This site asks a binder to cover greasy surface without stranding the charges around it. The target, a FAS1 domain-containing protein from Hypocreales (possibly just one domain of it), presents a loop tryptophan and helix-borne methionines among acidic and basic side chains. Burying nonpolar atoms is generally favorable, while burying a charge without a partner is costly. All structures and binding outcomes here are computational estimates, and none has been measured.

Target sequence: MSPSSSSSSHEAQSQVQPAVLLIDILGTQRSLTTFFSLSRMRPETSEPLADANTKTTVLAPSNVAIEDLPRKPWENPDDYDALGSQAYDGSGGKDRADENMMRFVQAHLVIGHPSPSWEAGVKAKTAAGREIWWEEGKAGGQEGKRIVMPDGVEVERVASRVANGEVWILKGVLNPA

Starting binder, a 63-residue miniprotein: GFSEKELKELFKEIFEKMMPDYKESEEKVYKKFLKWLKENNLKPKGPYKAYKLILEFLLFYPQ

The two are predicted to dock like this:
Amino acid sequence: MSPSSSSSSHEAQSQVQPAVLLIDILGTQRSLTTFFSLSRMRPETSEPLADANTKTTVLAPSNVAIEDLPRKPWENPDDYDALGSQAYDGSGGKDRADENMMRFVQAHLVIGHPSPSWEAGVKAKTAAGREIWWEEGKAGGQEGKRIVMPDGVEVERVASRVANGEVWILKGVLNPA
Amino acid sequence: GFSEKELKELFKEIFEKMMPDYKESEEKVYKKFLKWLKENNLKPKGPYKAYKLILEFLLFYPQ
């Protein structure tokens, strides 16, 4: 009988704790509130955080790292070079800024391989399409730290490991391309 | 142009994405946003300026 098979599954299921996902814990990190808020703006960046079937490494820049940027995450110097000081004033400016913000967040997500067991030196592709890897720091106060390459951004700590991935807190920001 | 209705619609869209479980209502936060604009003499002229001001306001909003 199909129902008896469901009863067995139900009993096993009643003993299993709900999985904690990236979407559940990222907002609990007070140093990451800006990045978390931005990650929720587009489904392309928010959906992986809630997807129990795909492992993601979130390389989350701290609030301080984002505040220290010479520009906002939704602003791109290339747009100013191409369009001048009024790069975002035209009818398409909001959409261009929103795309820039999405790419900023995507630069900090490694969706799927090699997540979650990402070993030093192994190449990964961010959701923005850029190739990155990390190395153990060797000198200059970075001994024993993970350094995200090629940007040279120090990982402050691995803050969380959950069912669908990990959160690393970064001391700087990564470039999307 | 960019109307008061368009501003309110854009604010609602961004607020719902960034703060889906926030206990204060969108309407109340929006009124605080308008007060903040007035107090700082900020004008949301056009879609990008409105987008930028809404993001700047909400990113500093106490949660």

The binder's first helix and the following loop lie mainly against the target's Ser37, Arg40 and Met41. Its third helix runs past the target's Trp74, reaching Lys94 at one end and Thr34 at the other. Each design makes substitutions in the binder and is compared with the template, the best sequence up to that point.

## Design 1: Lys52→Arg

Lys52, in the binder's third helix, rests against the target's Trp74. With arginine there, computed binding is essentially unchanged, and the template stays. Arginine makes the same contact, probably because both residues offer the ring a long, flexible, positively charged side chain.

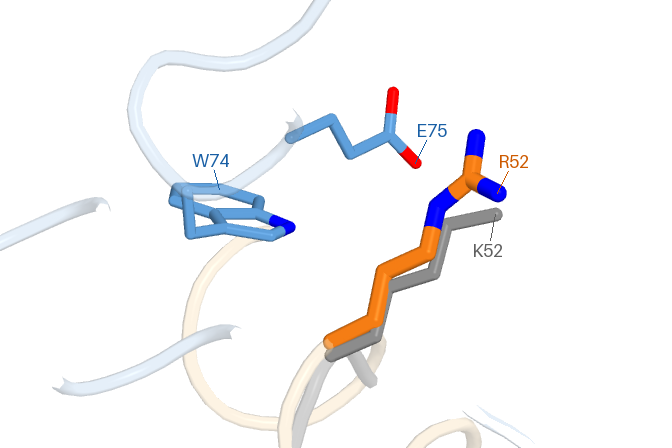
Lys52→Arg beside Trp74 and Glu75, with the old side chain gray, the new one orange and target residues blue, as in all the close-ups. Here and below, any dashes link polar atoms that lie close in one sampled model; only those that persist from model to model count as bonds in the text.

## Design 2: Tyr51→Gly

Tyr51, also in the third helix, packs against the target's Trp74, Lys94 and Ala97, and both touches and hydrogen-bonds to Asp98. The glycine design scores far below the template and is dropped. No reliable bound arrangement emerges. Glycine removes the ring and its hydroxyl and tends to weaken helices, so lost contacts and a looser backbone may both contribute.

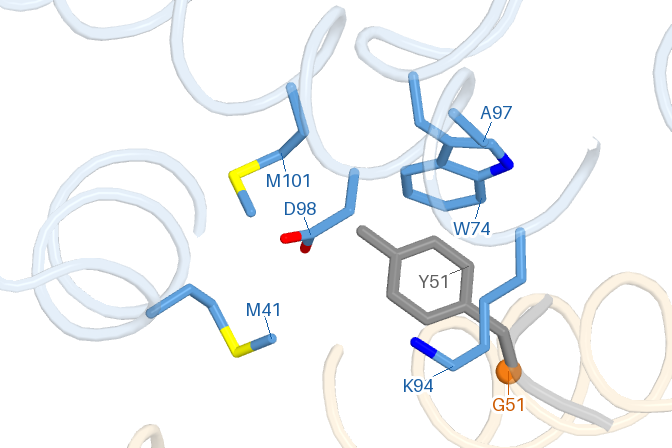
Tyr51→Gly, laid onto the template's pose, with target residues including Trp74, Lys94, Ala97 and Asp98.

## Design 3: Tyr61→Lys

Tyr61 sits in the binder's tail and has no consistent contact with the target. Computed binding goes up with lysine, and this design becomes the template. Lys61 does not engage the target either, but neighboring Phe60 now packs on the target's Thr34, Ile66 and Lys72, while binder Tyr48 loses its hydrogen bond to Trp74. The benefit seems indirect, perhaps from the end of the helix settling differently.

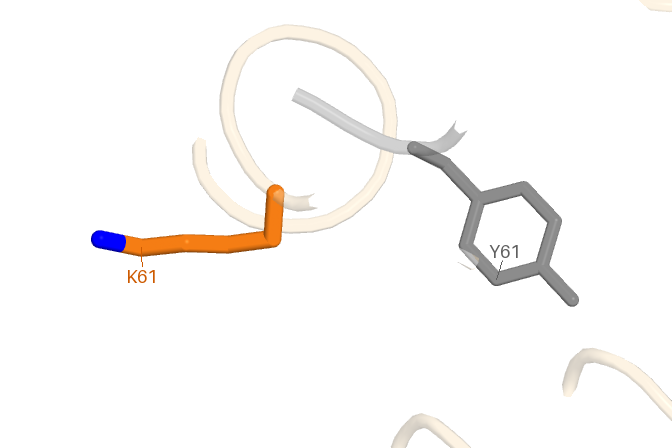
Tyr61→Lys, with the old binder laid onto the new pose and no target residue close enough to draw.

## Design 4: Pro47→Tyr

Pro47, at the start of the third helix, lies against the target's Lys94. Tyrosine sends computed binding sharply down and is discarded. The larger residue still touches Lys94 and also reaches the target's Gly90 and Ser91, so added contact is no guarantee of improvement. Proline's compact, rigid ring may start the helix in a way that tyrosine cannot.

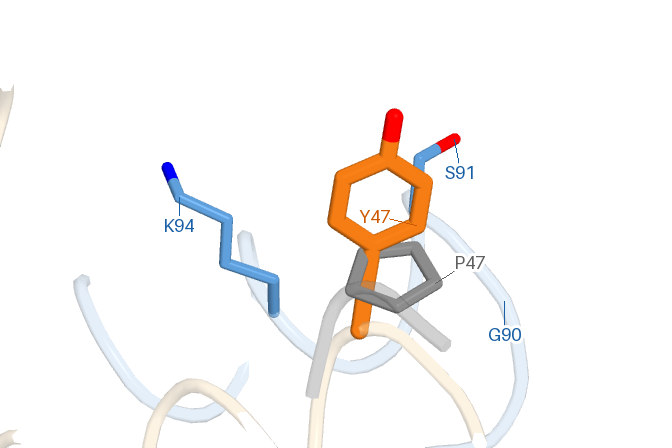
Pro47→Tyr near the target's Gly90, Ser91 and Lys94.

## Design 5: Lys17→Ala/Pro20→Ser/Phe60→Tyr

In the template, first-helix Lys17 leans on the target's Met41, loop residue Pro20 on Arg40, and Phe60 on Thr34, Ile66, Glu67 and Lys72. The combination scores below the template and is not kept.

Ala17 only grazes Arg40 and Met41, Ser20 hydrogen-bonds to Arg40, and Tyr60 retains just Lys72. Elsewhere, binder Leu55 gains Met41 while Leu59 loses the target's Leu38. Lost packing plausibly outweighs the gains, though no single substitution can be blamed.

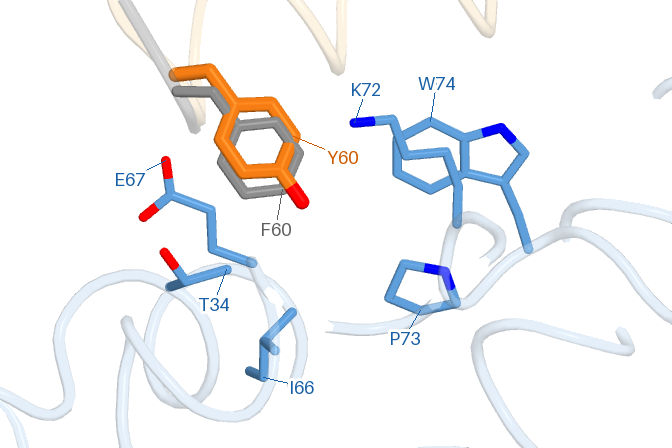
Phe60→Tyr with target residues including Thr34, Ile66, Glu67 and Lys72.

## Design 6: Lys43→Glu

Lys43 lies in the loop before the third helix, without a lasting target contact. Reversing its charge leaves computed binding about level, so the template is retained. Glu43 also stays clear of the target, which likely explains the indifference.

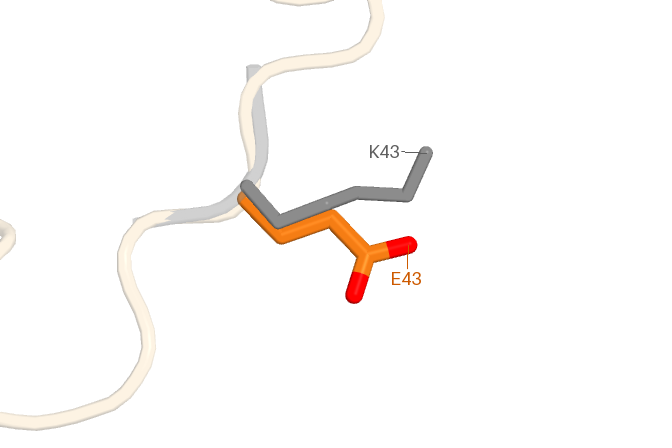
Lys43→Glu, with no target residue near enough to show.

## Design 7: Met18→Leu/Met19→Asn/Leu55→Ile

Met18, ending the first helix, packs on the target's Ser37 and Met41. Met19 brushes Ser37, and third-helix Leu55 sits on Trp74. Computed binding goes down, and all three substitutions are left behind.

Leu18 keeps both contacts and adds a backbone hydrogen bond to Arg40, which Asn19 skims. Ile55 touches the target's Trp74 and Met101. Binder Tyr48 regains its hydrogen bond to Trp74, Leu59 trades Thr34 for Ser37, and Phe60 trades Glu67 for Trp74. These contacts do not clearly explain the decline.

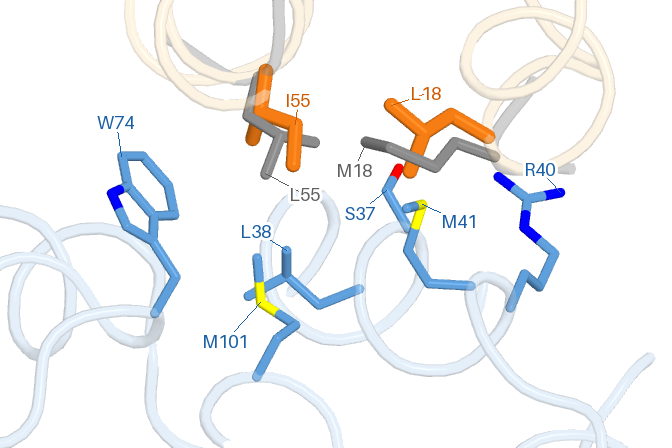
Met18→Leu and Leu55→Ile with target residues including Ser37, Arg40, Met41, Trp74 and Met101.

## Design 8: Lys17→Leu/Met18→Ile/Leu55→Val

Binder Lys17 and Met18 both cover the target's Met41, with Met18 also touching Ser37, while Leu55 meets Trp74. This design scores far below the template, which stands. The complex has no dependable predicted pose. Isoleucine and valine branch close to the backbone, which could spoil both helix geometry and packing, but their effects cannot be separated from that of Leu17.

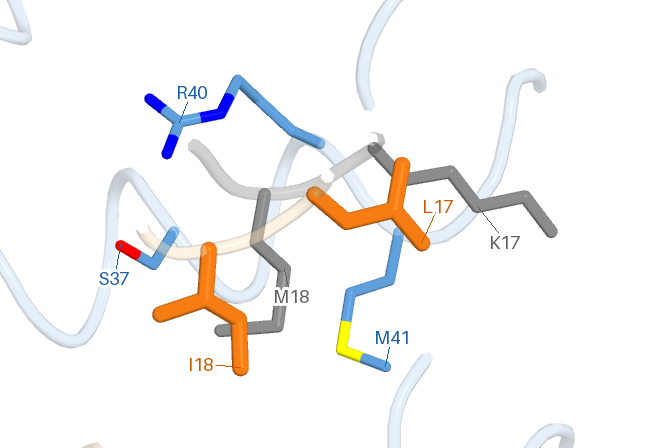
Met18→Ile and Lys17→Leu near the target's Ser37, Arg40 and Met41.

## Design 9: Asp21→Glu

Asp21, in the loop after the first helix, makes only glancing contact with the target's Arg40. Lengthening it to glutamate makes no appreciable difference to computed binding, and aspartate stays. Glu21 finds no stable partner, so extra reach alone seems insufficient to pair the charges.

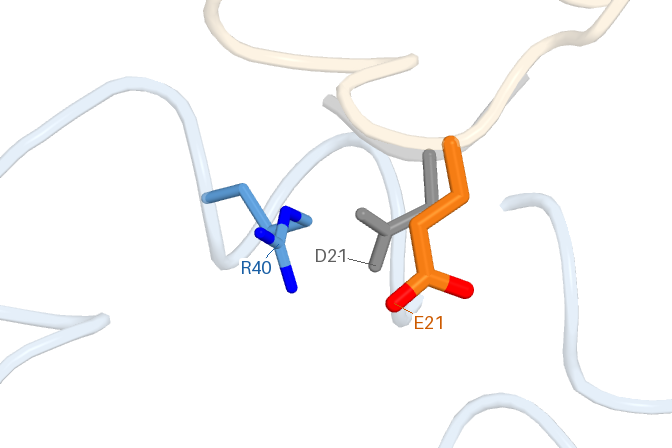
Asp21→Glu beside the target's Arg40.

## Design 10: Asp21→Glu/Tyr22→Lys/Ser25→Glu

Asp21 again starts at the fringe of the target's Arg40, while loop residue Tyr22 and second-helix Ser25 have no regular target contact. Together the substitutions score above the template, and all three are carried forward.

Glu21 now forms a salt bridge with Arg40, and the backbone of binder Met18 hydrogen-bonds to the same arginine. Lys22 and Glu25 stay off the target. Since Glu21 alone changed little, one or both companions may help position the loop, perhaps by pairing with each other.

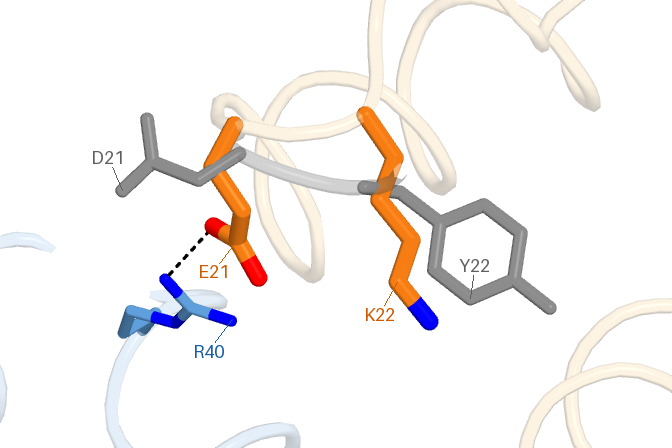
Asp21→Glu and Tyr22→Lys with the target's Arg40.

## Design 11: Leu34→Lys

The binder's Leu34 belongs to the second helix, away from the interface. The lysine design scores on a par with the template and is not adopted. Lys34 makes no steady contact either, consistent with a position that has little bearing on recognition.

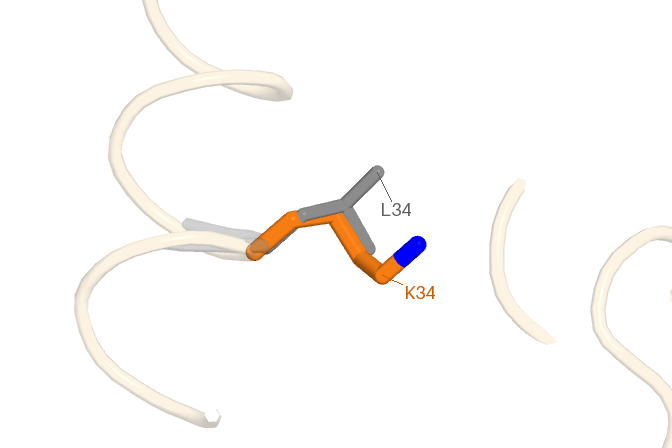
Leu34→Lys, with no target residue within drawing range.

## Design 12: Lys49→Arg

Although Lys49 is in the third helix, it has no persistent target contact. Computed binding holds steady with arginine, and the template is unchanged. Arg49 preserves the charge and finds no partner, so the target probably sees much the same surface.

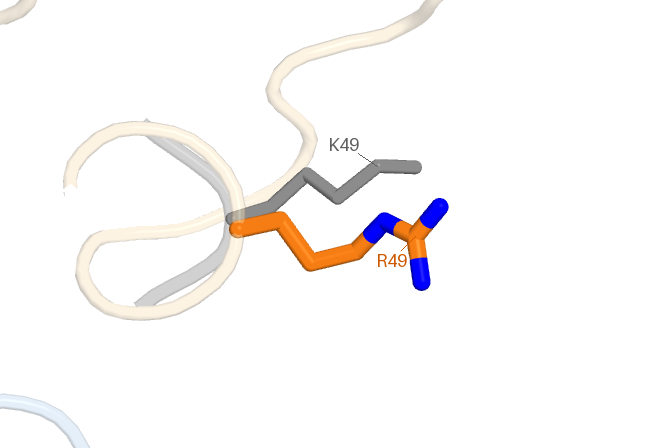
Lys49→Arg, with no target residue close enough to appear.

## Design 13: Lys52→Arg

In the present template, Lys52 only brushes the target's Trp74. Arginine again scores about even, and lysine remains. Arg52 lies more fully against the ring, but that contact apparently adds little.

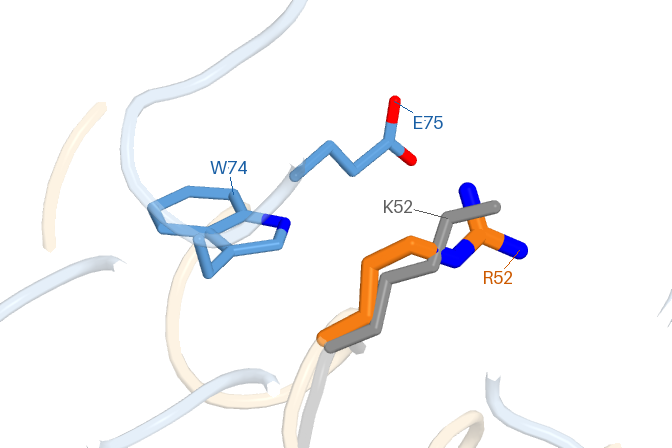
Lys52→Arg next to the target's Trp74 and Glu75.

## Design 14: Tyr48→His

Tyr48, early in the third helix, packs on the target's Trp74, Tyr88, Lys94 and Ala97 and hydrogen-bonds to Glu75. With histidine, computed binding hardly moves, and the template keeps tyrosine.

His48 gives up Trp74, Glu75 and Ala97 but packs on the target's Tyr88, Asp89, Gly93 and Lys94. It hydrogen-bonds to the backbone of Tyr88, and its own backbone bonds to that of Asp89. Binder Pro47 also picks up Gly90. One set of interactions appears to compensate for the other.

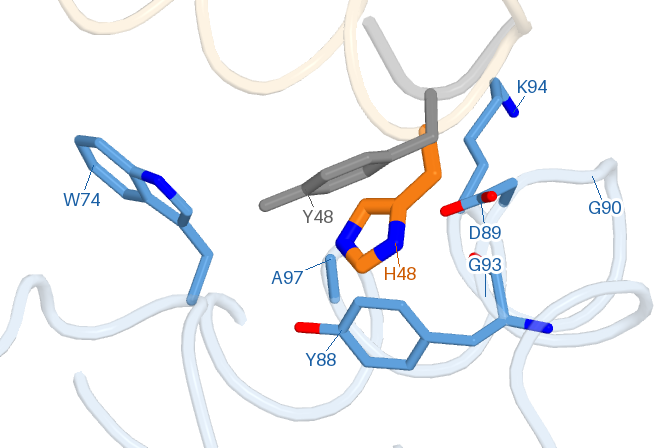
Tyr48→His with target residues including Trp74, Tyr88, Asp89, Gly93 and Lys94.

## Design 15: Lys52→Trp

Here a large aromatic replaces Lys52 and its light contact with the target's Trp74. Computed binding goes down steeply, and the substitution is set aside. Trp52 merely skims the target's Trp74, Tyr88 and Ala97, although binder Glu56 gains a salt bridge to Lys72. The rigid double ring may be too bulky to settle here, disturbing how the helix sits.

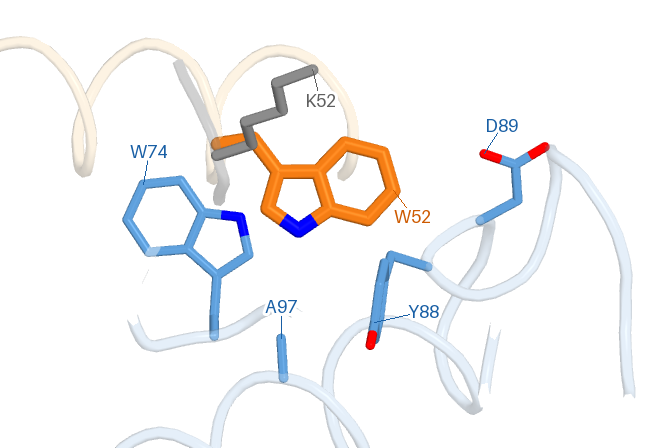
Lys52→Trp among the target's Trp74, Tyr88, Asp89 and Ala97.

## Design 16: Lys52→Leu

Leucine now takes the place of Lys52 at the edge of the target's Trp74. The design scores level with the template and does not replace it. Leu52 packs on Trp74 and Glu75, while binder Tyr51 loses its contact with Trp74. Positive charge thus seems dispensable here: lysine, arginine and leucine are all accommodated, suggesting that tryptophan's difficulty is size or shape.

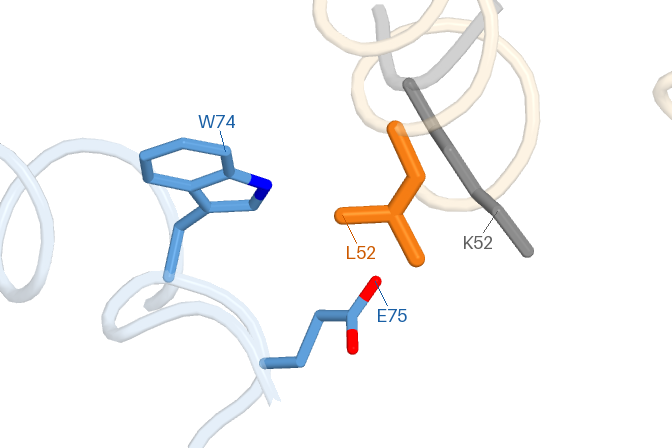
Lys52→Leu beside the target's Trp74 and Glu75.

## Design 17: Leu10→Arg/Tyr51→Asp/Lys52→Gly

First-helix Leu10 packs on the target's Lys94. Tyr51 spans Trp74, Lys94, Ala97 and its hydrogen-bond partner Asp98, while Lys52 grazes Trp74. The design scores far below the template and is not taken forward.

No trustworthy pose is predicted. Arg10 could repel Lys94, Asp51 would put an acid near Asp98, and Gly52 may loosen the helix. Losing Tyr51 was very costly in design 2 as well, but the three effects are not separated here.

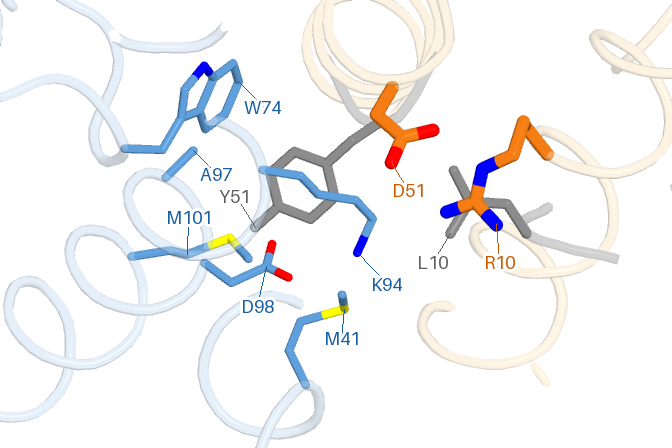
Tyr51→Asp and Leu10→Arg with target residues including Trp74, Lys94, Ala97 and Asp98.

## What this target wants

The best overall is design 10, which carries Asp21→Glu/Tyr22→Lys/Ser25→Glu/Tyr61→Lys. It scores far above the starting binder, and its interface is predicted with confidence.

Its sequence: GFSEKELKELFKEIFEKMMPEKKEEEEKVYKKFLKWLKENNLKPKGPYKAYKLILEFLLFKPQ

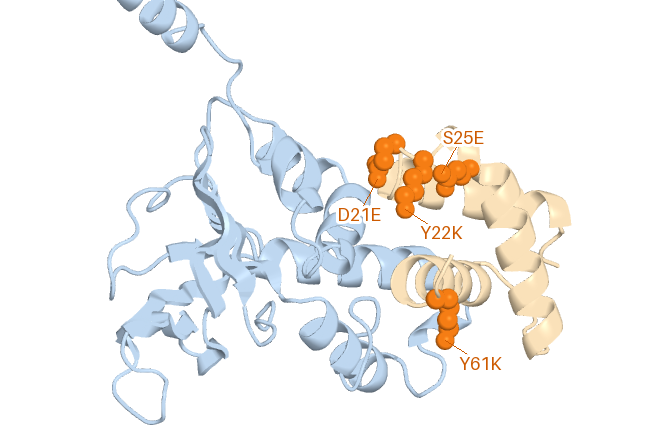
The whole final complex, with the target pale blue, the binder pale orange and side chains that differ from the start as orange spheres.

The predictions favor a third helix that covers the target's Trp74 with Tyr48, Tyr51, Leu55, Glu56 and Leu59. Position 51 appears to need a ring that can also hydrogen-bond to the target's Asp98, whereas position 48 accepts tyrosine or histidine. Compact Pro47 suits one end of this helix. At the other, the best design has nonpolar Leu59 on the target's Thr34 and Leu38, and Phe60 on Ile66, Glu67 and Lys72.

On the first helix, the modelled interface uses Leu10 against the target's Lys94, and the hydrocarbon portions of Ile14, Lys17 and Met18 against Met41. The following loop meets the target's Arg40 with Pro20 and acidic Glu21, the latter favored together with Lys22 and Glu25. Lysine is preferred to tyrosine at 61, despite lacking a direct contact.

The predictions argue against removing Tyr51, putting tyrosine at 47 or putting tryptophan at 52. Changes at 17, 18, 55 and 60 also warrant caution, although they lowered computed binding only as parts of combinations. Positions 34, 43 and 49 tolerate the substitutions tried, and 52 accepts lysine, arginine or leucine.